Tuning a minibinder against a MerR family regulator

The target is a MerR family transcriptional regulator from Chloroflexota, possibly just one domain of it. The binder is a 92-residue minibinder.

Target: MRSGSSLNNYRVSARTQEVRMTSRQQPDWDEPCFVISVVSRMVGVNAQTLRYYERIELVEPSRSGGNIRLYSQRDIERLRRIKTLVYDMGVNAAGVDVILRLTDQIQQLEGTVEVLRGELERVTEEG

Starting binder: NEEDDDNEEELERLVNELLDNLSQLTDEEKAEYLKRIVKILAGADNVEVEMLSSDEIRITFEVGGITFIVYASFSEIISYFQFLAYLERHLQ

In silico complex, binder last:
């Protein structure tokens, strides 16, 4: 605005957001924060295999604003389980998928049983 | 897609170069790596990195017409890239 005329009628939509990053607090279990190269080092599985696991839907990492894969700690734990099944037990990808789905179902059913046991205790009179 | 895979591969190279050469890089070199990394990771324009001190940095970038100003510690940023190696060093 170097002239005497004002440009105030034309608005530049410039929003500013300030962020302070800190490592004093560990990421939440579900927070996507690890790029594929770091995950590869952490899990001991090369990046191409990690991309393959996503392609066949064994893992679903999030994407950054630039569309870069971001893995959470939950994703890393799942990848460690996949690695164990494949490399230590010789399970193929289809078998891994089935095993992980069955394990998830078992955990869900065990949770339902615990809820139902709690409900039964609430409605029964203790002598 | 193929363009996203190319960007991710470049990001992998930049991160690995930064981590592998960390002790040998000047502050200006570290800032240049971070500028390129942020550009790819955020899909950002007009990325600037300013060293406020030996470890404190300010990263300024634009995404979708919104300007972000991030204050961070360089050592803290690196800890997220090296989490497993950092943990193993502390366990020994």
């Amino acid at each position: 605005m170097r002239s005497g005329s004002s440009l105030n009628n034309y608005r530049v939509s410039a929003r500013t957001q300030e962020v302070r990053m800190t490592s004093r607090q560990q990421p939440d279990w579900d927070e996507p924060c690890f790029v594929i190269s770091v995950v590869s080092r952490m899990v001991g599985v090369n990046a191409q295999t990690l991309r393959y696991y996503e392609r066949i839907e064994l893992v679903e990492p999030s994407r950054s604003g630039g569309n870069i894969r971001l893995y959470s700690q939950r994703d890393i734990e799942r990848l460690r389980r996949i690695k164990t099944l494949v490399y230590d037990m010789g399970v193929n990808a289809a078998g891994v998928d089935v095993i992980l789905r069955l394990t998830d179902q078992i955990q869900q059913l065990e949770g339902t049983v615990e809820v139902l046991r709690g409900e039964l205790e609430r409605v029964t009179e203790e002598g | 897609n193929e363009e996203d895979d190319d960007n991710e591969e470049e990001l992998e190279r930049l991160v690995n170069e930064l981590l592998d050469n960390l002790s040998q890089l000047t502050d200006e070199e570290k800032a240049e790596y971070l500028k390129r990394i942020v550009k790819i990771l955020a899909g950002a324009d007009n990325v600037e990195v300013e060293m406020l001190s030996s470890d404190e940095i300010r990263i300024t970038f634009e995404v979708g017409g919104i300007t972000f100003i991030v204050y961070a510690s360089f050592s803290e940023i690196i800890s997220y890239f090296q989490f497993l190696a950092y943990l193993e060093r502390h366990l020994q």

The site includes an extended target segment from R15 to S23, a helical face bearing I36, S37, R41 and R51, and a stretch from S64 to L70. The binder's third strand pairs with the extended segment, while its first helix lies against the helical face. All structures and binding effects here are computed, and none are measured.

Each mutant is compared with the working design, the best so far. Residues belong to the binder unless marked as the target's.

The first mutant is G43R, in a loop where glycine only grazes target G66. When it is modeled, the complex is greatly stabilized. The arginine lies against target G65 and G66, and F81 gains a backbone hydrogen bond with target C33, although L41 loses its bonds to target S64 and G66. A long side chain probably helps by covering the exposed backbone of the target's glycine loop. G43R enters the working design.

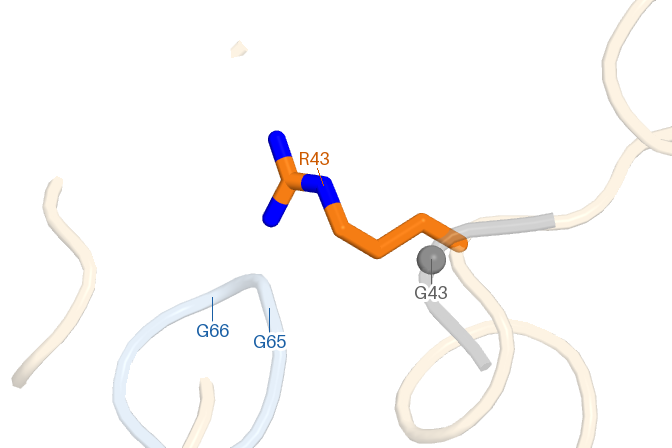
G43R beside target G65 and G66, with the old residue gray, the new one orange and the target's residues blue. Dashes in these pictures mark polar contacts in a single prediction; the discussion ignores those that don't recur across predictions.

E8Y replaces a first-helix glutamate that forms salt bridges with target R51 and R69, hydrogen bonds to the latter's backbone and touches target I68. With this substitution, the binder is predicted to bind far less strongly. No reliable bound arrangement emerges. Tyrosine is bulky and uncharged, so it likely cannot stand in for a carboxylate between two arginines. E8 stays.

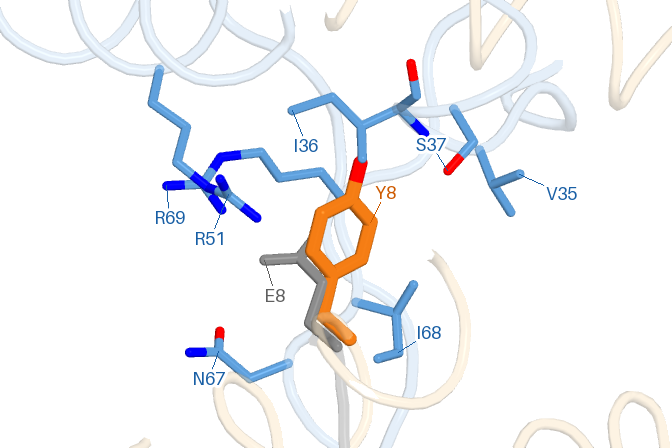
E8Y, laid onto the earlier design's pose, near target I36, R51, I68 and R69.

L41R changes a second-helix leucine in light contact with target V35 and I68. The change is computed to be highly unfavorable for binding. Again the binder finds no dependable placement. Arginine may put a charge among nonpolar side chains or disturb the binder's own packing, and the leucine is kept.

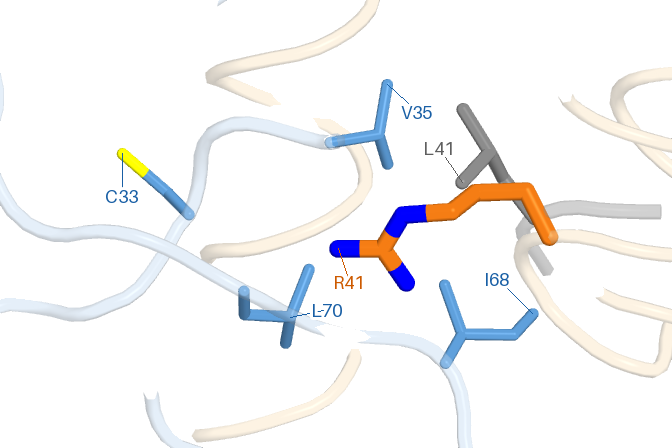
L41R with target C33, V35, I68 and L70.

Y71D alters the third strand, where tyrosine rests on target E18 and R20 and pairs through its backbone with target V19 and M21. For predicted binding, the change is neutral. The aspartate pairs with target M21 and S23 instead, and T67 also shifts along the target. Backbone hydrogen bonds need no particular side chain, which may explain the tolerance. The working design keeps Y71.

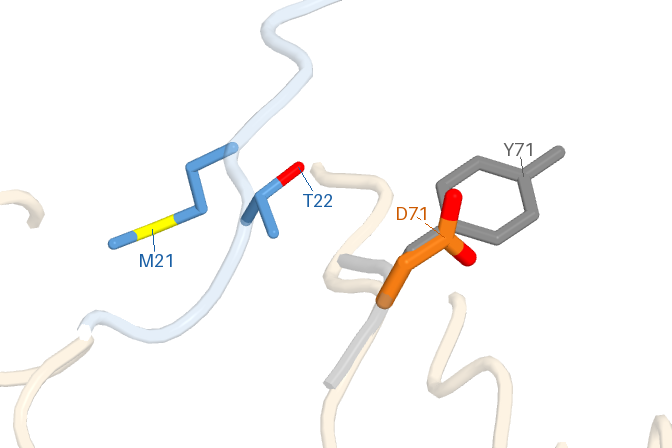
Y71D near target M21 and T22, with the old binder laid onto the new pose.

N16K replaces a first-helix asparagine that hydrogen bonds to target R41. Carrying it, the binder is expected to attach much less firmly. The lysine finds no lasting partner, the binder shifts, and E12 loses its salt bridge to target R51. Repulsion between lysine and target R41 is a plausible cause. N16 remains.

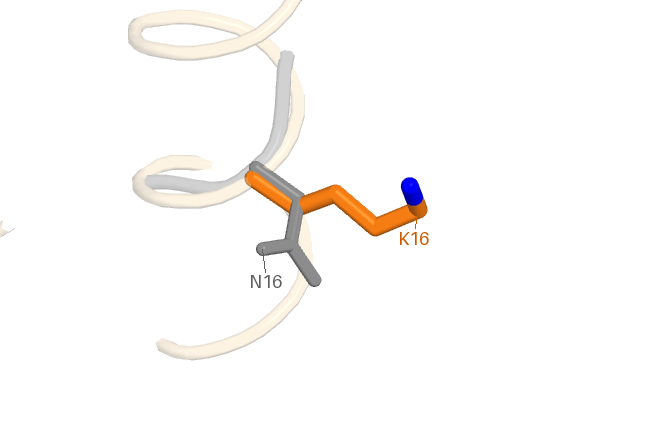
N16K, with the old binder laid onto the new pose and no target residue close enough to draw.

F68A removes a third-strand ring that lies against target Q17. When this mutant is modeled, the complex is destabilized. Alanine scarcely reaches that glutamine, and R43 loses contact with target G65. The ring probably supplies packing that a methyl group cannot, so it is retained.

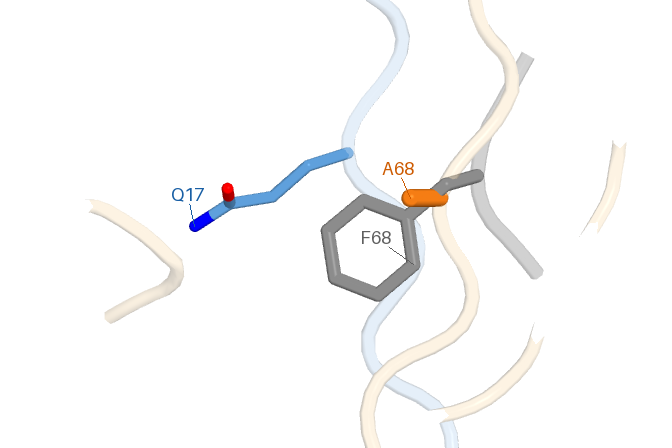
F68A beside target Q17.

S73P changes a third-strand serine with no consistent target contact. Bearing the proline, the binder binds more strongly in the prediction. Proline only brushes target M21, but I78 now meets target V38 and Q82 meets target C33, while Y80 gives up several contacts. The benefit may be indirect, with proline restricting the backbone ahead of the third helix. S73P joins the working design.

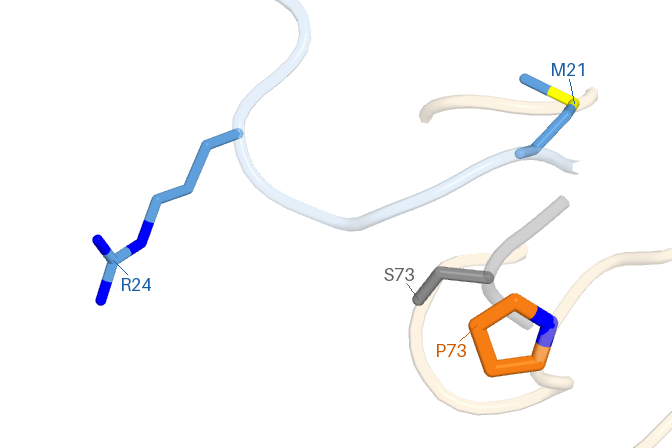
S73P near target M21 and R24.

E76Y replaces a loop glutamate resting on target S23. It is predicted to be unfavorable for binding. The tyrosine contacts target T22 and S23 and hydrogen bonds to the backbone of target Q25, but I78 leaves target V38 and L41 leaves target V35. Accommodating the ring may cost better packing elsewhere. The change is dropped.

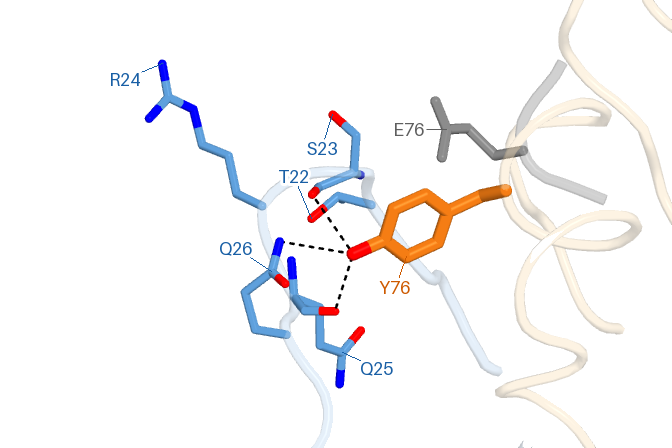
E76Y alongside the target stretch from T22 to Q26.

The next mutant combines V70Y and E76N. The strand valine lies on target V19 and M21, and the loop glutamate on target S23. For computed binding, the pair is detrimental. Y70 keeps the valine's partners, while N76 only skims target T22 and Q25. Tyrosine might crowd the paired strands, though this mutant alone cannot separate the two changes. Neither is kept.

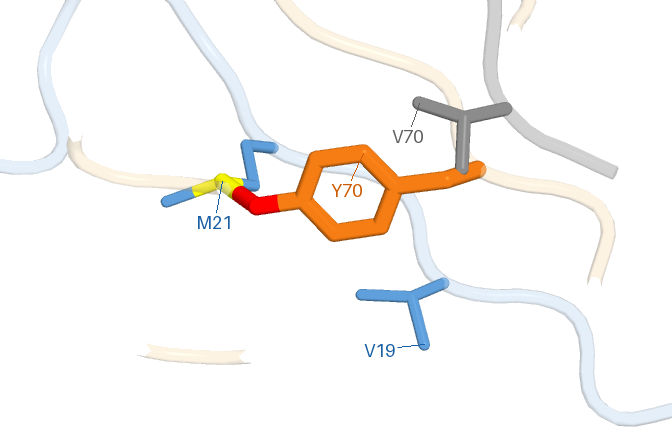
V70Y with target V19 and M21.

Y86H and H90Y together change two third-helix residues facing target E31, which Y86 lies against and H90 hydrogen bonds to. Carrying both, the binder is predicted to attach far less firmly. H86 has no stable contact, and Y90 just grazes target Q17. Losing both interactions with target E31 probably loosens this helix, although either change could dominate. Both original residues stay.

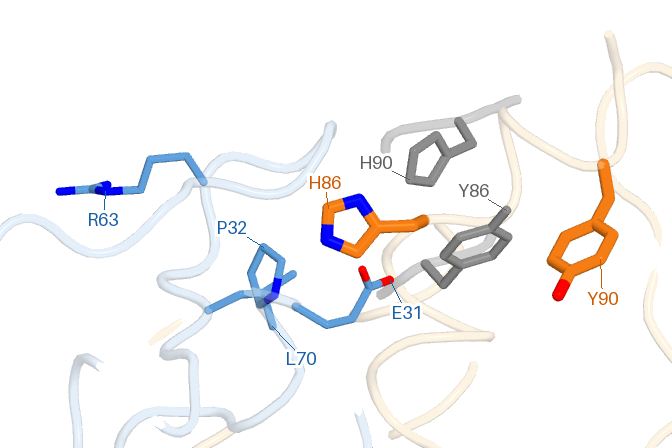
Y86H and H90Y near target E31, P32, R63 and L70.

L19Q changes a first-helix leucine that leans on target R41. When it is modeled, the complex is strongly destabilized. Glutamine still touches the arginine and even adds a hydrogen bond, so the local contacts do not explain the loss. Leucine may better suit the nonpolar stem of arginine, or support the binder's fold. L19 is retained.

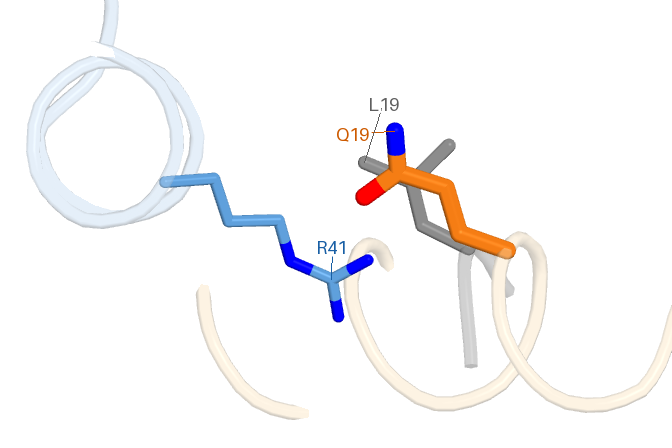
L19Q beside target R41.

Y80V and A85M arrive together in the third helix, where Y80 touches target M21 and A85 touches target C33 and L70. Bearing both substitutions, the binder has essentially unchanged predicted strength. Valine still meets target M21, and methionine adds target V35 to the alanine's partners. Both spots seem to accept nonpolar side chains of different sizes, though opposing effects could cancel. The pair is not adopted.

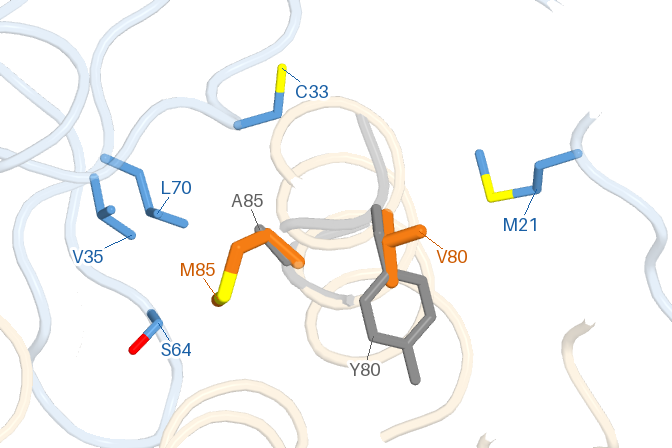
A85M and Y80V with target M21, C33, V35, S64 and L70.

E88A shortens a third-helix glutamate that contacts target S64 and hydrogen bonds to the backbone of target G65 and G66. The change is neutral for modeled binding. Alanine retains only faint contact with target S64 and G65. The lost bonds may be worth little because water can satisfy the same groups. The working design keeps E88.

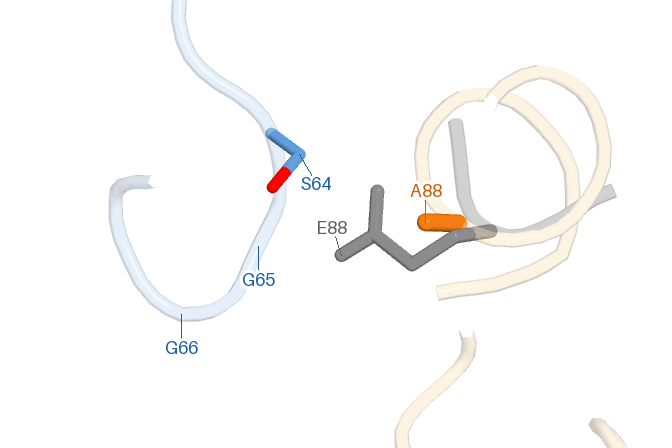
E88A next to target S64, G65 and G66.

Another mutant pairs L11S with A85N. L11, in the first helix, rests on target I68, and A85 on target C33 and L70. For predicted binding, the combination is severely detrimental. The binder shifts, serine hardly reaches target I68, and asparagine moves to target E31 and P32, hydrogen bonding to the former. Both changes put polar groups at nonpolar contacts, so either could be responsible. Both are discarded.

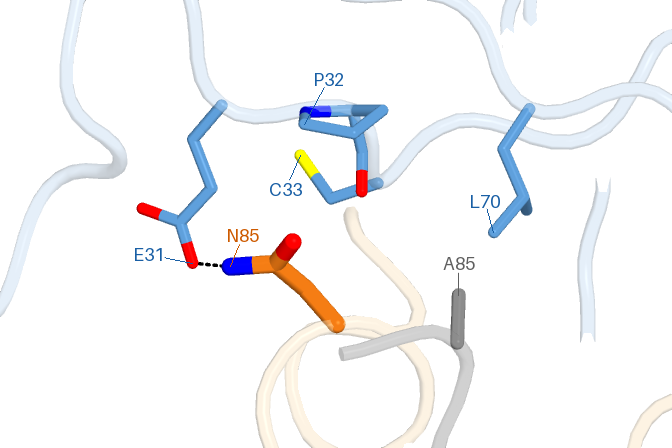
A85N among target E31, P32, C33 and L70.

N7D and Y80F come next. N7, in the first helix, lightly touches target I68, and Y80 lies on target M21. Carrying the two changes, the binder is expected to attach more firmly. Both new residues keep the same partners, so contacts offer no clear explanation. Aspartate might complement the arginine-rich site, and phenylalanine might suit methionine better without a hydroxyl, but neither is tested alone. Both enter the working design.

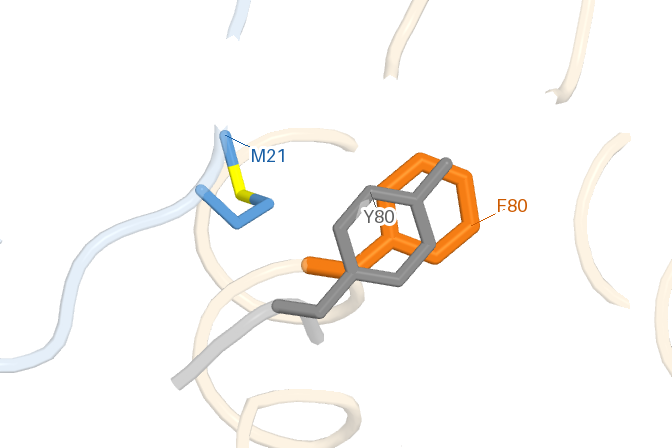
Y80F beside target M21.

D20N and R89V each remove a charge. D20 forms a salt bridge with target R41, while R89 forms one with target E31 and touches target P32 and L70. When the pair is modeled, the complex is about as stable as before. N20 hydrogen bonds to target R41, and V89 keeps slight contact with target P32 and L70. Neither salt bridge appears essential, perhaps because both partners have other binder residues nearby. The changes are not kept.

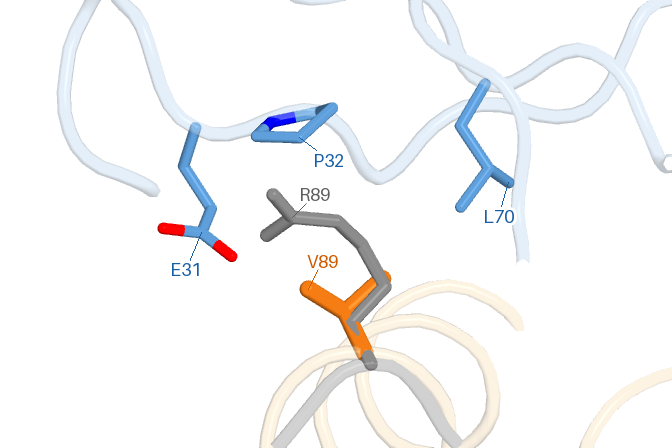
R89V near target E31, P32 and L70.

E76N now appears alone, replacing a glutamate that currently touches target M21, T22 and S23. Bearing it, the binder is predicted to bind with about the same strength. Asparagine settles against target R24 instead. This points to V70Y as the likelier liability in the earlier pair, although the working design has since changed. E76 stays.

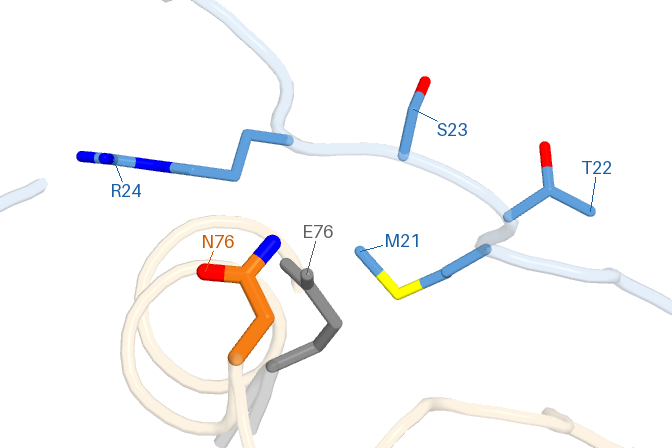
E76N with target M21, T22, S23 and R24.

D4H changes an aspartate near the binder's amino terminus that only grazes target N67. It is computed to be neutral for binding. Histidine makes equally slight contact, suggesting that this position contributes little. D4 is left in place.

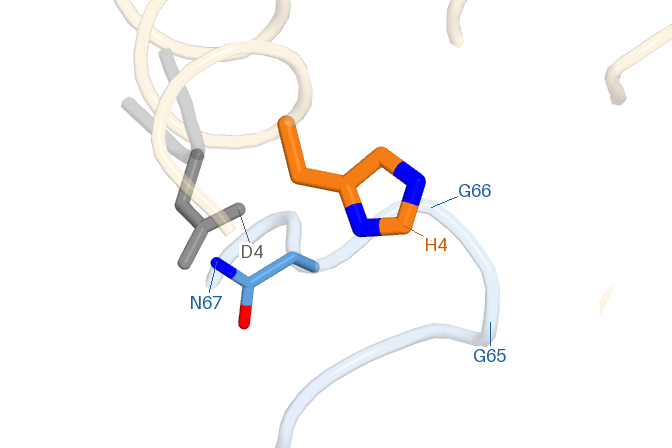
D4H near target G65, G66 and N67.

The best design overall carries N7D, G43R, S73P and Y80F. Its predicted binding is far better than the starting binder's, and its interface is modeled with confidence.

Final binder: NEEDDDDEEELERLVNELLDNLSQLTDEEKAEYLKRIVKILARADNVEVEMLSSDEIRITFEVGGITFIVYAPFSEIISFFQFLAYLERHLQ

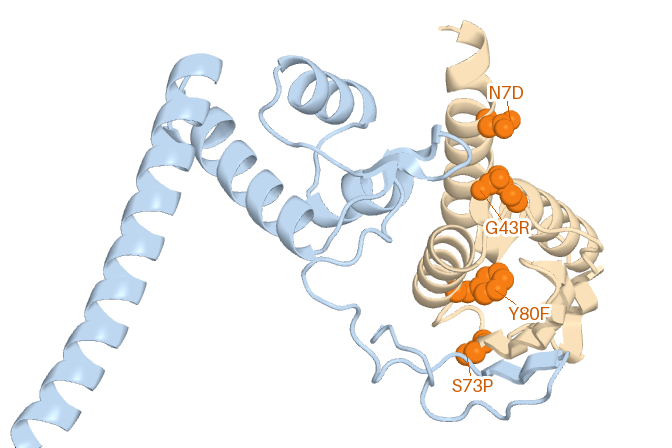
The final complex, with the target pale blue, the binder pale orange and the side chains that differ from the start as orange spheres.

For this target, the predictions favor a first helix with glutamate at position 8 facing target R51 and R69, and with N16 and L19 against target R41. They also favor a strand whose backbone pairs with the target from R15 to M21, with a ring at position 68 and probably a compact nonpolar residue at 70. Leucine at 41, arginine at 43 and proline at 73 are preferred too.

With less certainty, because they change only in pairs, the predictions support nonpolar residues at 11, 80 and 85, aspartate at 7, and Y86 and H90 facing target E31. Positions 4, 71 and 88, and 20 and 89 together, tolerate the replacements tried. The models argue against removing the charge at 8, adding positive charge at 16 or 41, making 19 polar, trimming 68 or placing tyrosine at 76.